# Reading a Minibinder Interface on the Tupanvirus ASCH Domain-Containing Protein

The target is the ASCH domain-containing protein from Tupanvirus, possibly one domain of it.

Target sequence: MKIWEKSIQNPSETPWADWIICGKKIWEGRLYRDDWTNVRVGDIIIFKYDNNNKNFKVVVTDLKYFIDFGEAFNTLGMGLVPVEGISVEDVVTFYKKYYSEADTIKYGVVAVGVKLL

Starting minibinder, the first current lead: MTLEELDAALDRLEEIIDNTGEEEEDRRHLERALAEAFERRDAARDGGGEERARVTEEVREELRQIIRSINEANDERRARRAQ

Computed backbone of the complex, before any changes:
Amino acid sequence: MKIWEKSIQNPSETPWADWIICGKKIWEGRLYRDDWTNVRVGDIIIFKYDNNNKNFKVVVTDLKYFIDFGEAFNTLGMGLVPVEGISVEDVVTFYKKYYSEADTIKYGVVAVGVKLL
Amino acid sequence: MTLEELDAALDRLEEIIDNTGEEEEDRRHLERALAEAFERRDAARDGGGEERARVTEEVREELRQIIRSINEANDERRARRAQ
Repeated sequence: MKIWEKSIQNPSETPWADWIICGKKIWEGRLYRDDWTNVRVGDIIIFKYDNNNKNFKVVVTDLKYFIDFGEAFNTLGMGLVPVEGISVEDVVTFYKKYYSEADTIKYGVVAVGVKLL
Repeated sequence: MTLEELDAALDRLEEIIDNTGEEEEDRRHLERALAEAFERRDAARDGGGEERARVTEEVREELRQIIRSINEANDERRARRAQ
């Protein structure tokens, strides 16, 4: 069991951190690269946001793999992006703000199942 | 997808398979599928341009199937442990 420290974004349109904290979002999507290739079920992640002024902890409950965020959303739905009626095209657009299409093709996606501690 | 990107994707799946499914039969099945994908990638590397592109796209589709199988195996393992 390892403890990881990672950043997470919380913008008003897509409050990724708040969605995990309130329980609506149970899957955190990341590119399968760097430290994310070493995360294991049972590990703890400390997520920092708001310029590191806030944090919360999760336990990793699951790992699922996808070729891109569109397939991740088609499979995981609101557990990944808890917005009613959102299209997969809009979801992919949200993730393009953080990850280029080229990097997404190169690395693929890991959806990390999370439970608030 | 370039051949170099395909190589990186195959290496990624090998690592993922090593970290999934503790059942030897599940791991062996995934490892065999991956080994076949590596062999076809090697053949594409030796082939000419149009054949290389065709085989690369076929291996890409095999990657999608292997990924789906990995997720399914993990789901079955978790369901058994929950019982």

The structures and the binding outcomes here are all computed predictions of interface quality; no experiment stands behind them.

## 1. E5R + D75M

Q: What does E5R + D75M do to binding?

A: It is predicted to weaken binding by a wide margin, so the starting design stays the current lead. In the lead, the binder's E5, on helix 1, rests against target I105. D75, on helix 3, forms a salt bridge with target K64, although target D62 is a like charge nearby. The model cannot place the variant reliably, so its new contacts are unreadable. One plausible factor is that methionine has no charge to pair with K64, but the two mutations were made together and the blame cannot be divided.

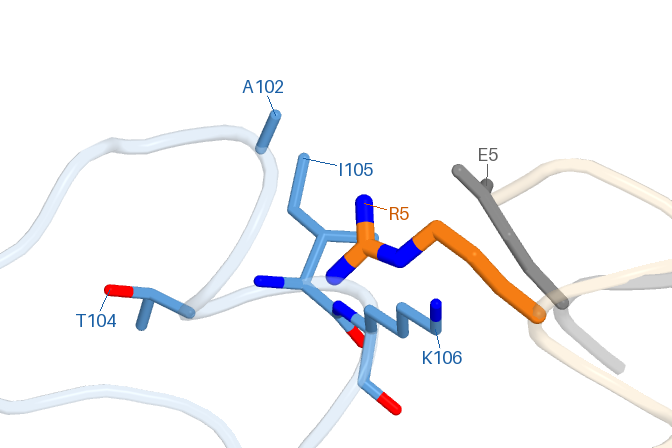
E5R laid onto the earlier design's pose, near target residues A102, T104, I105 and K106; the old side chain is gray, the new one orange and the target's residues blue. Only one of the repeated predictions is pictured each time, with dashes for its possible hydrogen bonds; some don't hold up in repeat predictions, and the text doesn't count them.

## 2. E15L

Q: Rate E15L as positive, negative, or null for affinity.

A: Null, most likely; the current lead is unchanged. Binder residue 15 is on helix 1, where the glutamate only grazes target Y32 and T37. Leucine packs against both. Meanwhile, the binder's R12 loses its H-bond to the backbone of target K106. The new apolar contact and the lost polar one may roughly cancel.

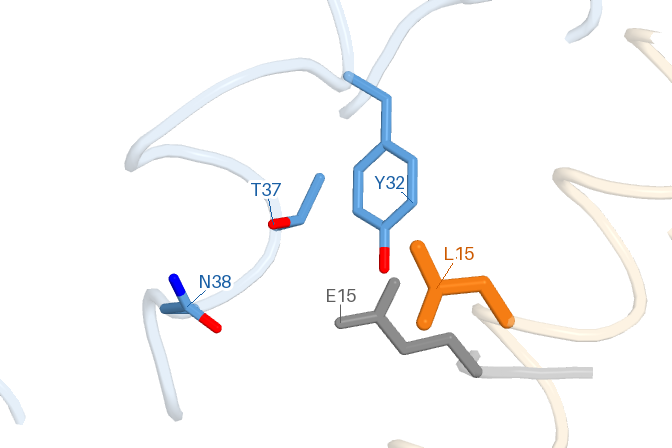
E15L beside target residues Y32, T37 and N38.

## 3. R12Q + E15D

Q: Is it true, as my colleague thinks, that the R12Q + E15D variant of the binder binds the target more poorly than the current lead? I would value your opinion.

A: Yes, your colleague is probably right: the prediction is worse, and the lead stays. On helix 1, R12 packs against target Y32 and Y107 and H-bonds to the backbone of K106 and Y107. Q12 keeps only the packing on Y107. D15 gains packing and an H-bond to Y32, and the binder's N19 also gains an H-bond to Y32. Those gains apparently do not make up for what R12 supplied, though the pair was tested only as a unit.

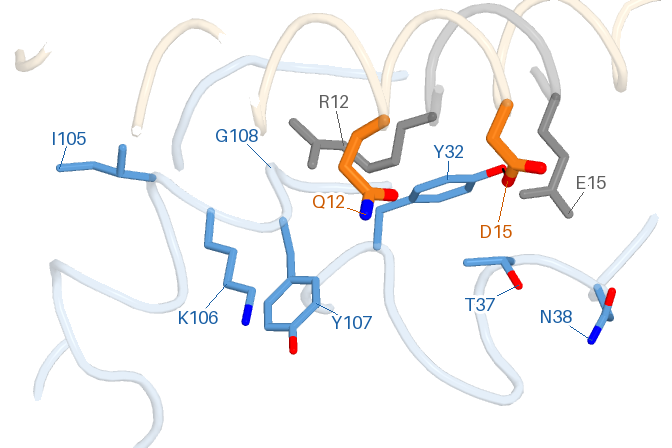
R12Q and E15D near target residues Y32, T37, N38, I105, K106, Y107 and G108.

## 4. T20A + R64N

Q: Does the T20A + R64N variant retain less affinity for the target than the current lead?

A: No, it is expected to retain about the same, and the lead does not change. T20, in the loop after helix 1, only brushes target Y65, and alanine makes no steady contact. R64, on helix 3, packs on target I67 and forms a salt bridge with target E71. N64 gives up the bridge but still packs on both residues, which may be enough to hold the prediction level.

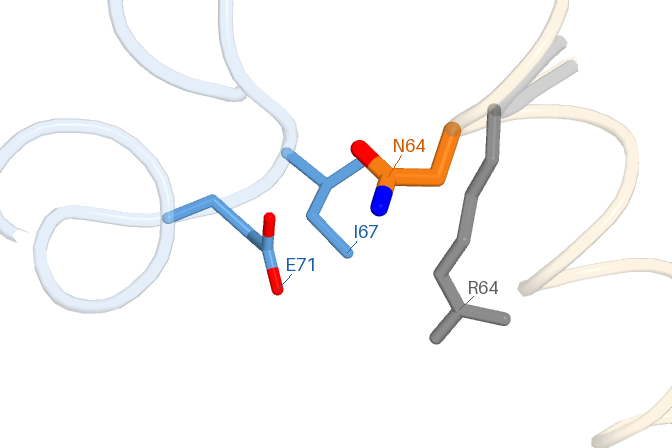
R64N beside target residues I67 and E71.

## 5. R12D + I16V + N19W + N71Q

Q: What does R12D + I16V + N19W + N71Q do to binding?

A: It is predicted to weaken binding severely, and the lead stays. Three of these residues are on helix 1: R12 contacts target Y32, K106 and Y107, I16 packs on Y32 and Y65, and N19 packs on R40. On helix 3, N71 packs on target K64 and H-bonds to the backbone of Y65. The variant has no dependable modelled pose, so its contacts cannot be compared. Altering four contact residues at once probably disturbs too much of the interface, and no single mutation can be singled out.

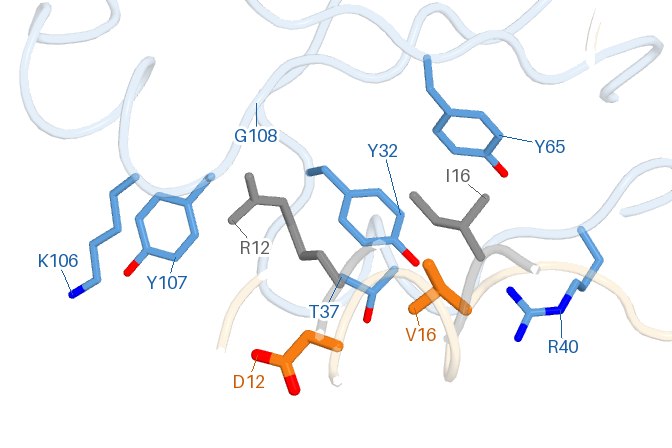
R12D and I16V laid onto the earlier design's pose, near target residues Y32, T37, R40, Y65, K106, Y107 and G108.

## 6. N19A + D75R

Q: Rate N19A + D75R as positive, negative, or null for affinity.

A: Negative, most likely, and strongly so; the lead stays. N19, on helix 1, packs on target R40, a contact that a small alanine would be expected to reduce. D75, on helix 3, has a salt bridge with target K64. Arginine reverses that charge and would tend to repel K64, a likely contributor to the drop. Again the pose is unreliable, and the two effects cannot be separated.

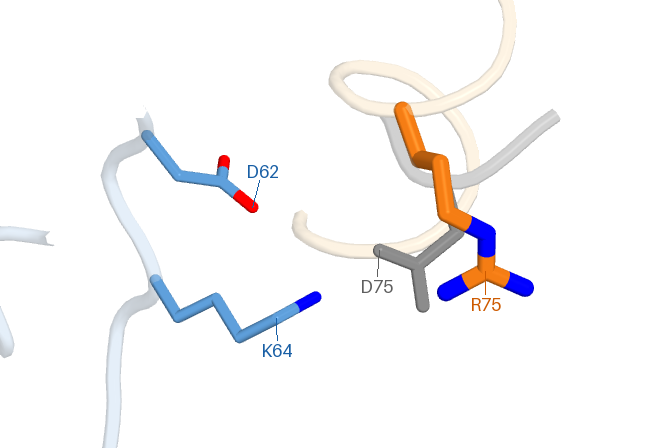
D75R near target residues D62 and K64.

## 7. R78M

Q: Is it true, as my colleague thinks, that the R78M variant of the binder binds the target more poorly than the current lead? I would value your opinion.

A: No, binding is predicted to be comparable, and the lead stays. R78, on helix 3, packs on target D62 and forms a salt bridge with it, while sitting near the like charge of target K64. M78 merely skims target T61. Elsewhere, the binder's M1 gains packing on target I105. The arginine's attraction to D62 may be partly offset by its repulsion from K64, which would make it less costly to lose.

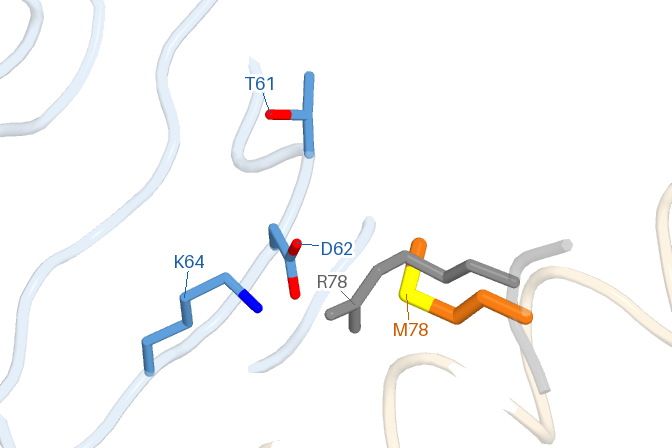
R78M near target residues T61, D62 and K64.

## 8. E15L + I16V + E31R + I67L

Q: Does the E15L + I16V + E31R + I67L variant retain less affinity for the target than the current lead?

A: No, it is predicted to hold more, and all four mutations carry forward in a new lead. On helix 1, L15 packs on target Y32 and T37, which E15 only grazed, and V16 keeps I16's packing on Y32 and Y65. Residue 31, on helix 2, has no steady target contact before or after. On helix 3, the binder's I67 packs on target Y65 and target I67; L67 adds F66. M1 now packs on I105, A8 packs on K106, and R60 forms a salt bridge with D68, while R12 loses its H-bond to the K106 backbone. Broader apolar packing may help, but the credit belongs to the set.

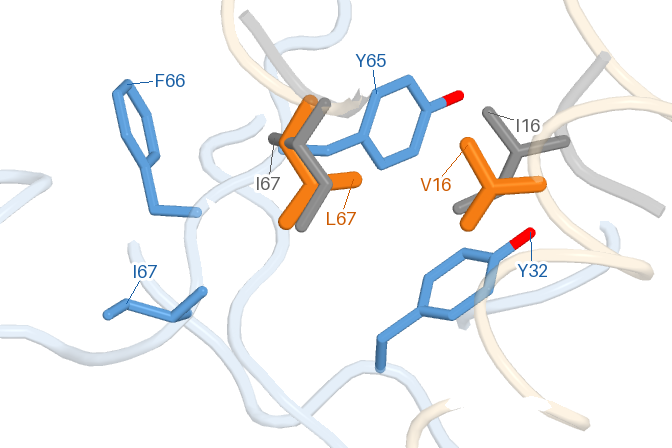
I67L and I16V near target residues Y32, Y65, F66 and I67.

## 9. N74D

Q: What does N74D do to binding?

A: Nothing notable is predicted; binding holds steady and the lead remains. N74, on helix 3, lightly touches target L63 and Y65. D74 instead lies near target D62, another negative charge. Some repulsion would be expected, but it is evidently too weak to shift the prediction.

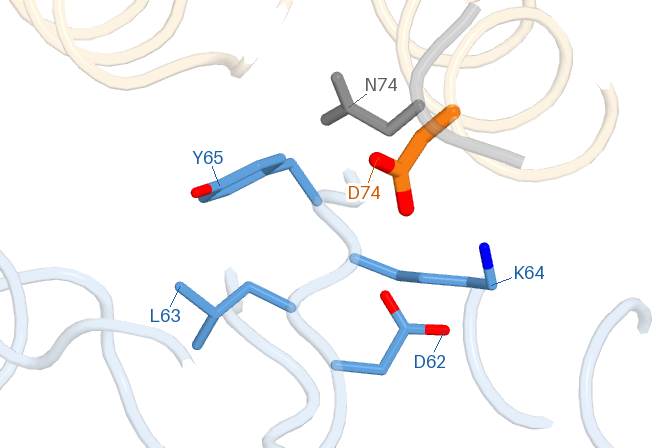
N74D near target residues D62, L63, K64 and Y65.

## 10. V59I

Q: Rate V59I as positive, negative, or null for affinity.

A: Positive, most likely, and I59 joins the current lead. This helix 3 residue has no steady contact with the target as either valine or isoleucine. The mutation was made alone, so the predicted gain is its own, but the contacts do not explain it.

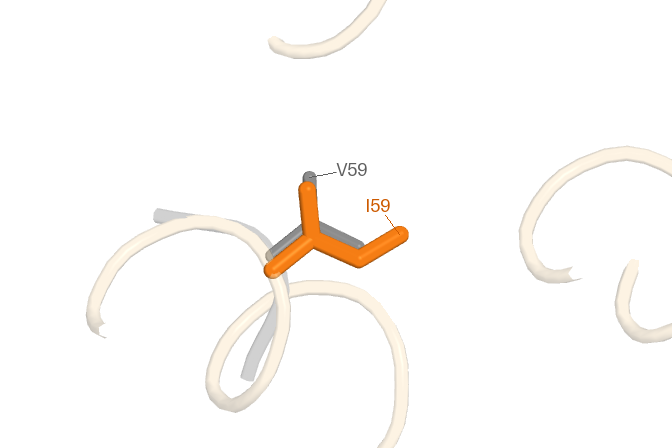
V59I, with no target residue close enough to be drawn.

## 11. R12Q + L15Y + R60E + R64F

Q: Is it true, as my colleague thinks, that the R12Q + L15Y + R60E + R64F variant of the binder binds the target more poorly than the current lead? I would value your opinion.

A: Yes, your colleague is probably right, and the predicted loss is large; the lead stays. On helix 1, R12 packs on target Y107 and G108; Q12 keeps Y107 and H-bonds to the backbone of Y32 and Y107. Y15 keeps L15's packing on Y32 and T37 and adds an H-bond to T37. On helix 3, E60 barely meets target I67, where R60 also grazed D68. F64 packs on E71 but loses R64's salt bridge with it and its packing on I67. N19 also loses H-bonds to Y32, R40 and the T37 backbone. Removing two positive charges near acidic D68 and E71 may contribute, though four mutations are entangled.

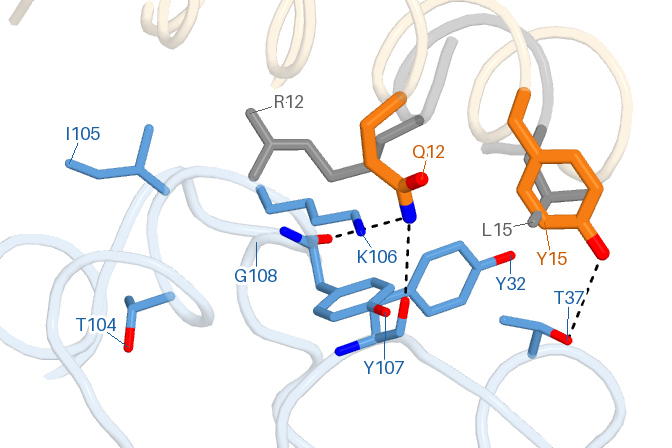
R12Q and L15Y near target residues Y32, T37, T104, I105, K106, Y107 and G108.

## 12. L13V + G49P

Q: Does the L13V + G49P variant retain less affinity for the target than the current lead?

A: No, it is predicted to hold more, and both mutations enter the lead. Residue 13 is on helix 1 and residue 49 on helix 3; neither has a steady target contact before or after. The one listed change is a loss, N19's packing on target R40. The contacts therefore leave the gain unexplained, and the two mutations cannot be ranked.

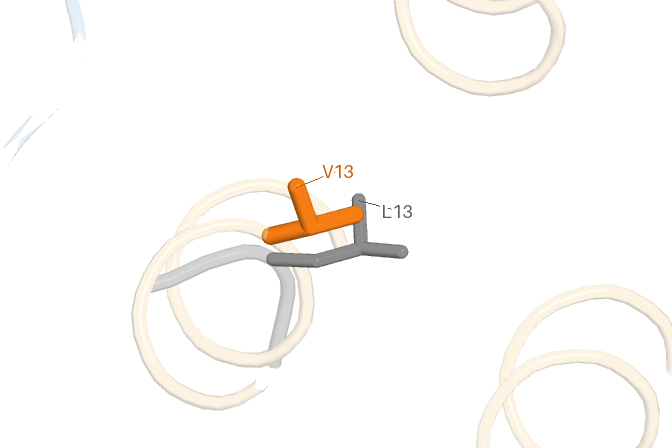
L13V, with no target residue close enough to be drawn.

## 13. E5Q + L15Q + V16I + R64K

Q: What does E5Q + L15Q + V16I + R64K do to binding?

A: Nothing notable is predicted, so the lead stays. On helix 1, Q5 still packs on target I105, I16 still packs on Y32 and Y65, and Q15 keeps Y32 but drops T37. N19 loses its H-bond to the T37 backbone. On helix 3, K64 retains the packing on target I67 and E71 and the salt bridge with E71, as might be expected when one positive side chain replaces another.

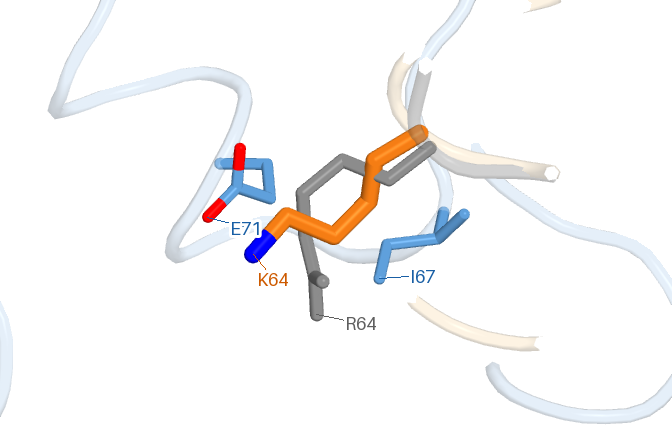
R64K beside target residues I67 and E71.

## 14. E61G

Q: Rate E61G as positive, negative, or null for affinity.

A: Null, most likely, and the lead stays. E61 is on helix 3 but has no steady target contact, and neither does glycine. With no interaction to lose, a flat prediction is unsurprising.

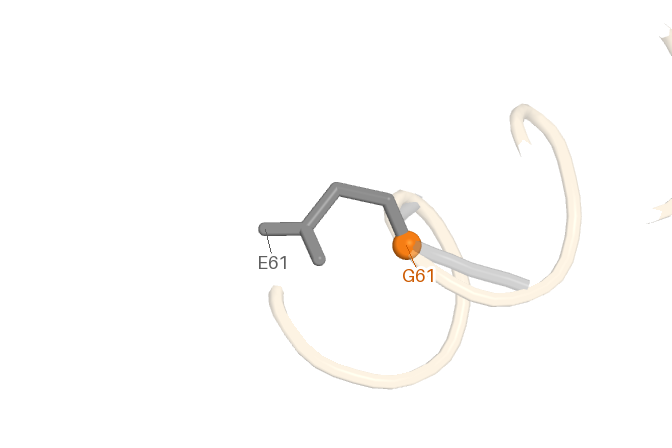
E61G, with no target residue close enough to be drawn.

## 15. E5L + R12F + N19T + R68N

Q: Is it true, as my colleague thinks, that the E5L + R12F + N19T + R68N variant of the binder binds the target more poorly than the current lead? I would value your opinion.

A: Yes, your colleague is probably right; the prediction is worse and the lead stays. On helix 1, L5 still packs on target I105, and F12 spreads from Y107 alone to Y32, F66, Y107 and G108. T19, however, only skims Y32, losing N19's H-bonds to Y32, R40 and the T37 backbone. On helix 3, N68 gives up R68's salt bridge with target E71. L15 also loses T37. The extra aromatic packing apparently does not repay the lost polar contacts, though the mutations are not separated.

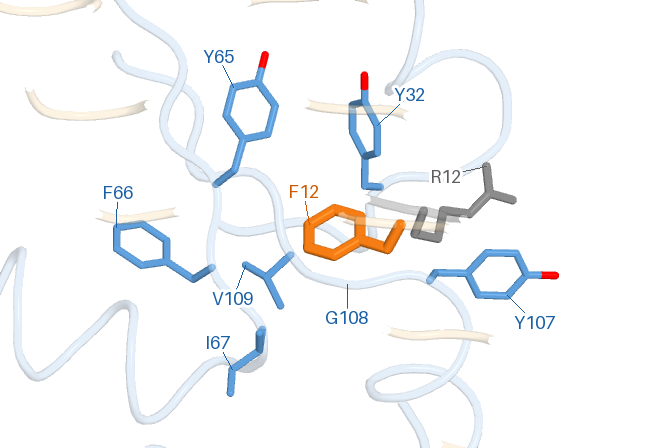
R12F near target residues Y32, Y65, F66, I67, Y107, G108 and V109.

## 16. A8P + L67V + I70N + R78I

Q: Does the A8P + L67V + I70N + R78I variant retain less affinity for the target than the current lead?

A: Yes, it is predicted to retain far less, and the lead stays. P8, on helix 1, still packs on target K106. On helix 3, V67 keeps target Y65 and F66 but loses target I67, N70 loses I70's light touch on Y65, and I78 only grazes D62 after losing R78's salt bridge. L15 loses T37, while T20 gains packing on Y65. A smaller residue at 67 and a polar one at 70 may suit this largely apolar patch less well, but the four mutations share the result.

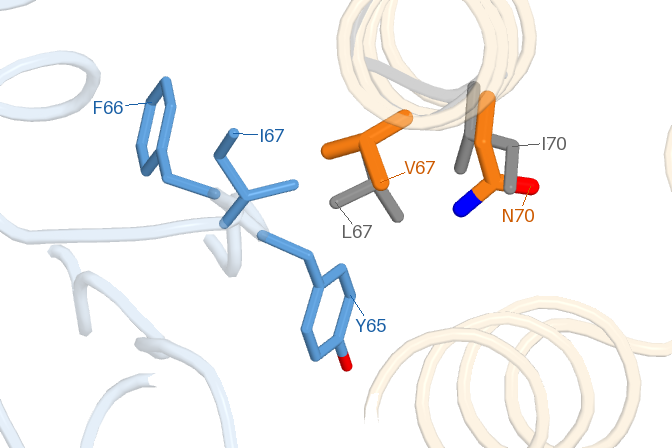
L67V and I70N near target residues Y65, F66 and I67.

## 17. R12N

Q: What does R12N do to binding?

A: Nothing notable is predicted; the lead stays. In this lead, R12 on helix 1 packs only on target Y107. N12 also packs there and adds an H-bond to the Y107 backbone. Keeping that contact may be why the positive charge can be spared.

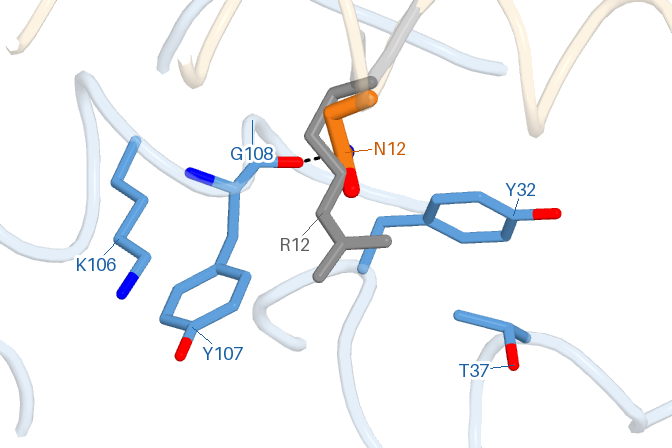
R12N near target residues Y32, T37, K106, Y107 and G108.

## 18. A8H + R68E

Q: Rate A8H + R68E as positive, negative, or null for affinity.

A: Null, most likely, and the lead stays. H8, on helix 1, packs on target K106 just as A8 does. On helix 3, E68 loses R68's salt bridge with target E71 and has no steady contact. The binder's R64 also pairs with E71 in the lead, which may make R68 partly redundant.

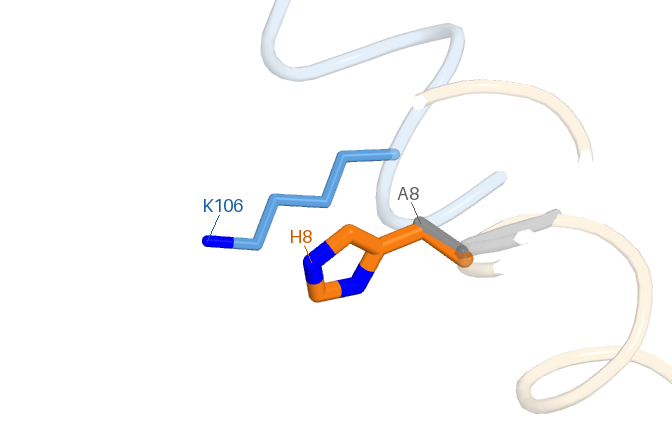
A8H beside target residue K106.

## 19. M1H + R64E

Q: Is it true, as my colleague thinks, that the M1H + R64E variant of the binder binds the target more poorly than the current lead? I would value your opinion.

A: Yes, your colleague is probably right; the prediction is worse and the lead stays. H1, in the loop before helix 1, packs on target I105 as M1 does. On helix 3, E64 still packs on target I67 and E71, but a salt bridge with E71 has become a meeting of like charges. N19 also loses its H-bond to the T37 backbone. Repulsion at E71 is the likelier cause, though the mutations came as a pair.

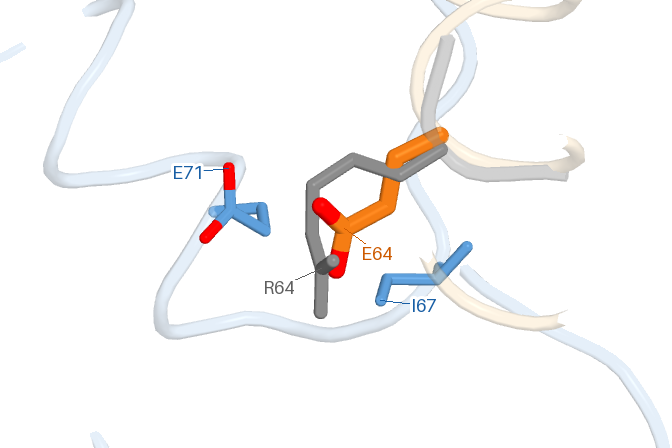
R64E beside target residues I67 and E71.

## The final design

The best design is the lead set in round 12, carrying L13V, E15L, I16V, E31R, G49P, V59I and I67L. It is predicted to bind far better than the starting design.

Final sequence: MTLEELDAALDRVELVIDNTGEEEEDRRHLRRALAEAFERRDAARDGGPEERARVTEEIREELRQILRSINEANDERRARRAQ

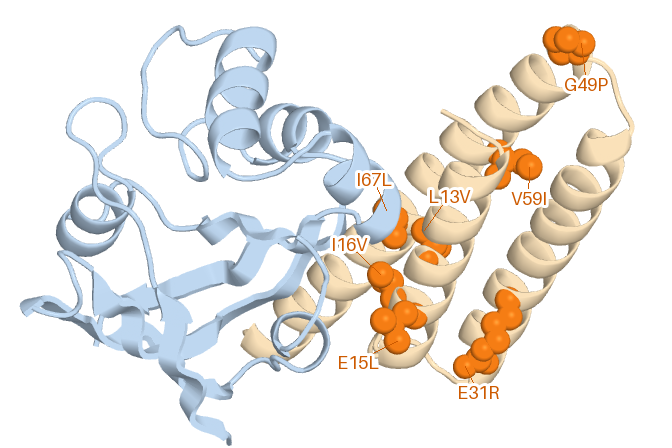
The whole final complex, with the target pale blue, the binder pale orange, and the side chains that differ from the start shown as orange spheres.

## What this target wants from a binder

The predictions favor two binder helices with different jobs. On helix 1, positions 15 and 16 lie against target Y32, with T37 and Y65 close by. Leucine at 15 and valine at 16 belong to the best design, but glutamine at 15 and isoleucine at 16 also held steady within a set, so the demand is not strict. Position 12 needs contact with Y107 more than it needs a charge: asparagine alone kept pace with arginine. Asparagine at 19 offers H-bonds to Y32, R40 and the T37 backbone, and its replacements appeared only in sets that scored worse.

On helix 3, position 67 favors a larger apolar side chain against target Y65, F66 and I67; leucine arrived with a gain and valine with a loss, each in company. Position 64 faces E71 and suits a positive charge. Lysine served in a set and asparagine was tolerated in a pair, whereas glutamate came with a loss. Aspartate at 75 pairs with K64, and both of its replacements accompanied severe losses, so it is prudent to keep it. Keeping N71, which H-bonds to the Y65 backbone, is also sensible, though its one replacement was tested among four mutations. R78 looks more expendable, since methionine alone changed little.

The main things to avoid are a negative charge facing E71, loss of the negative charge facing K64, and replacing several contact residues at once. Positions away from the target deserve attention too: V59I helped on its own without touching it, for reasons the contacts do not reveal.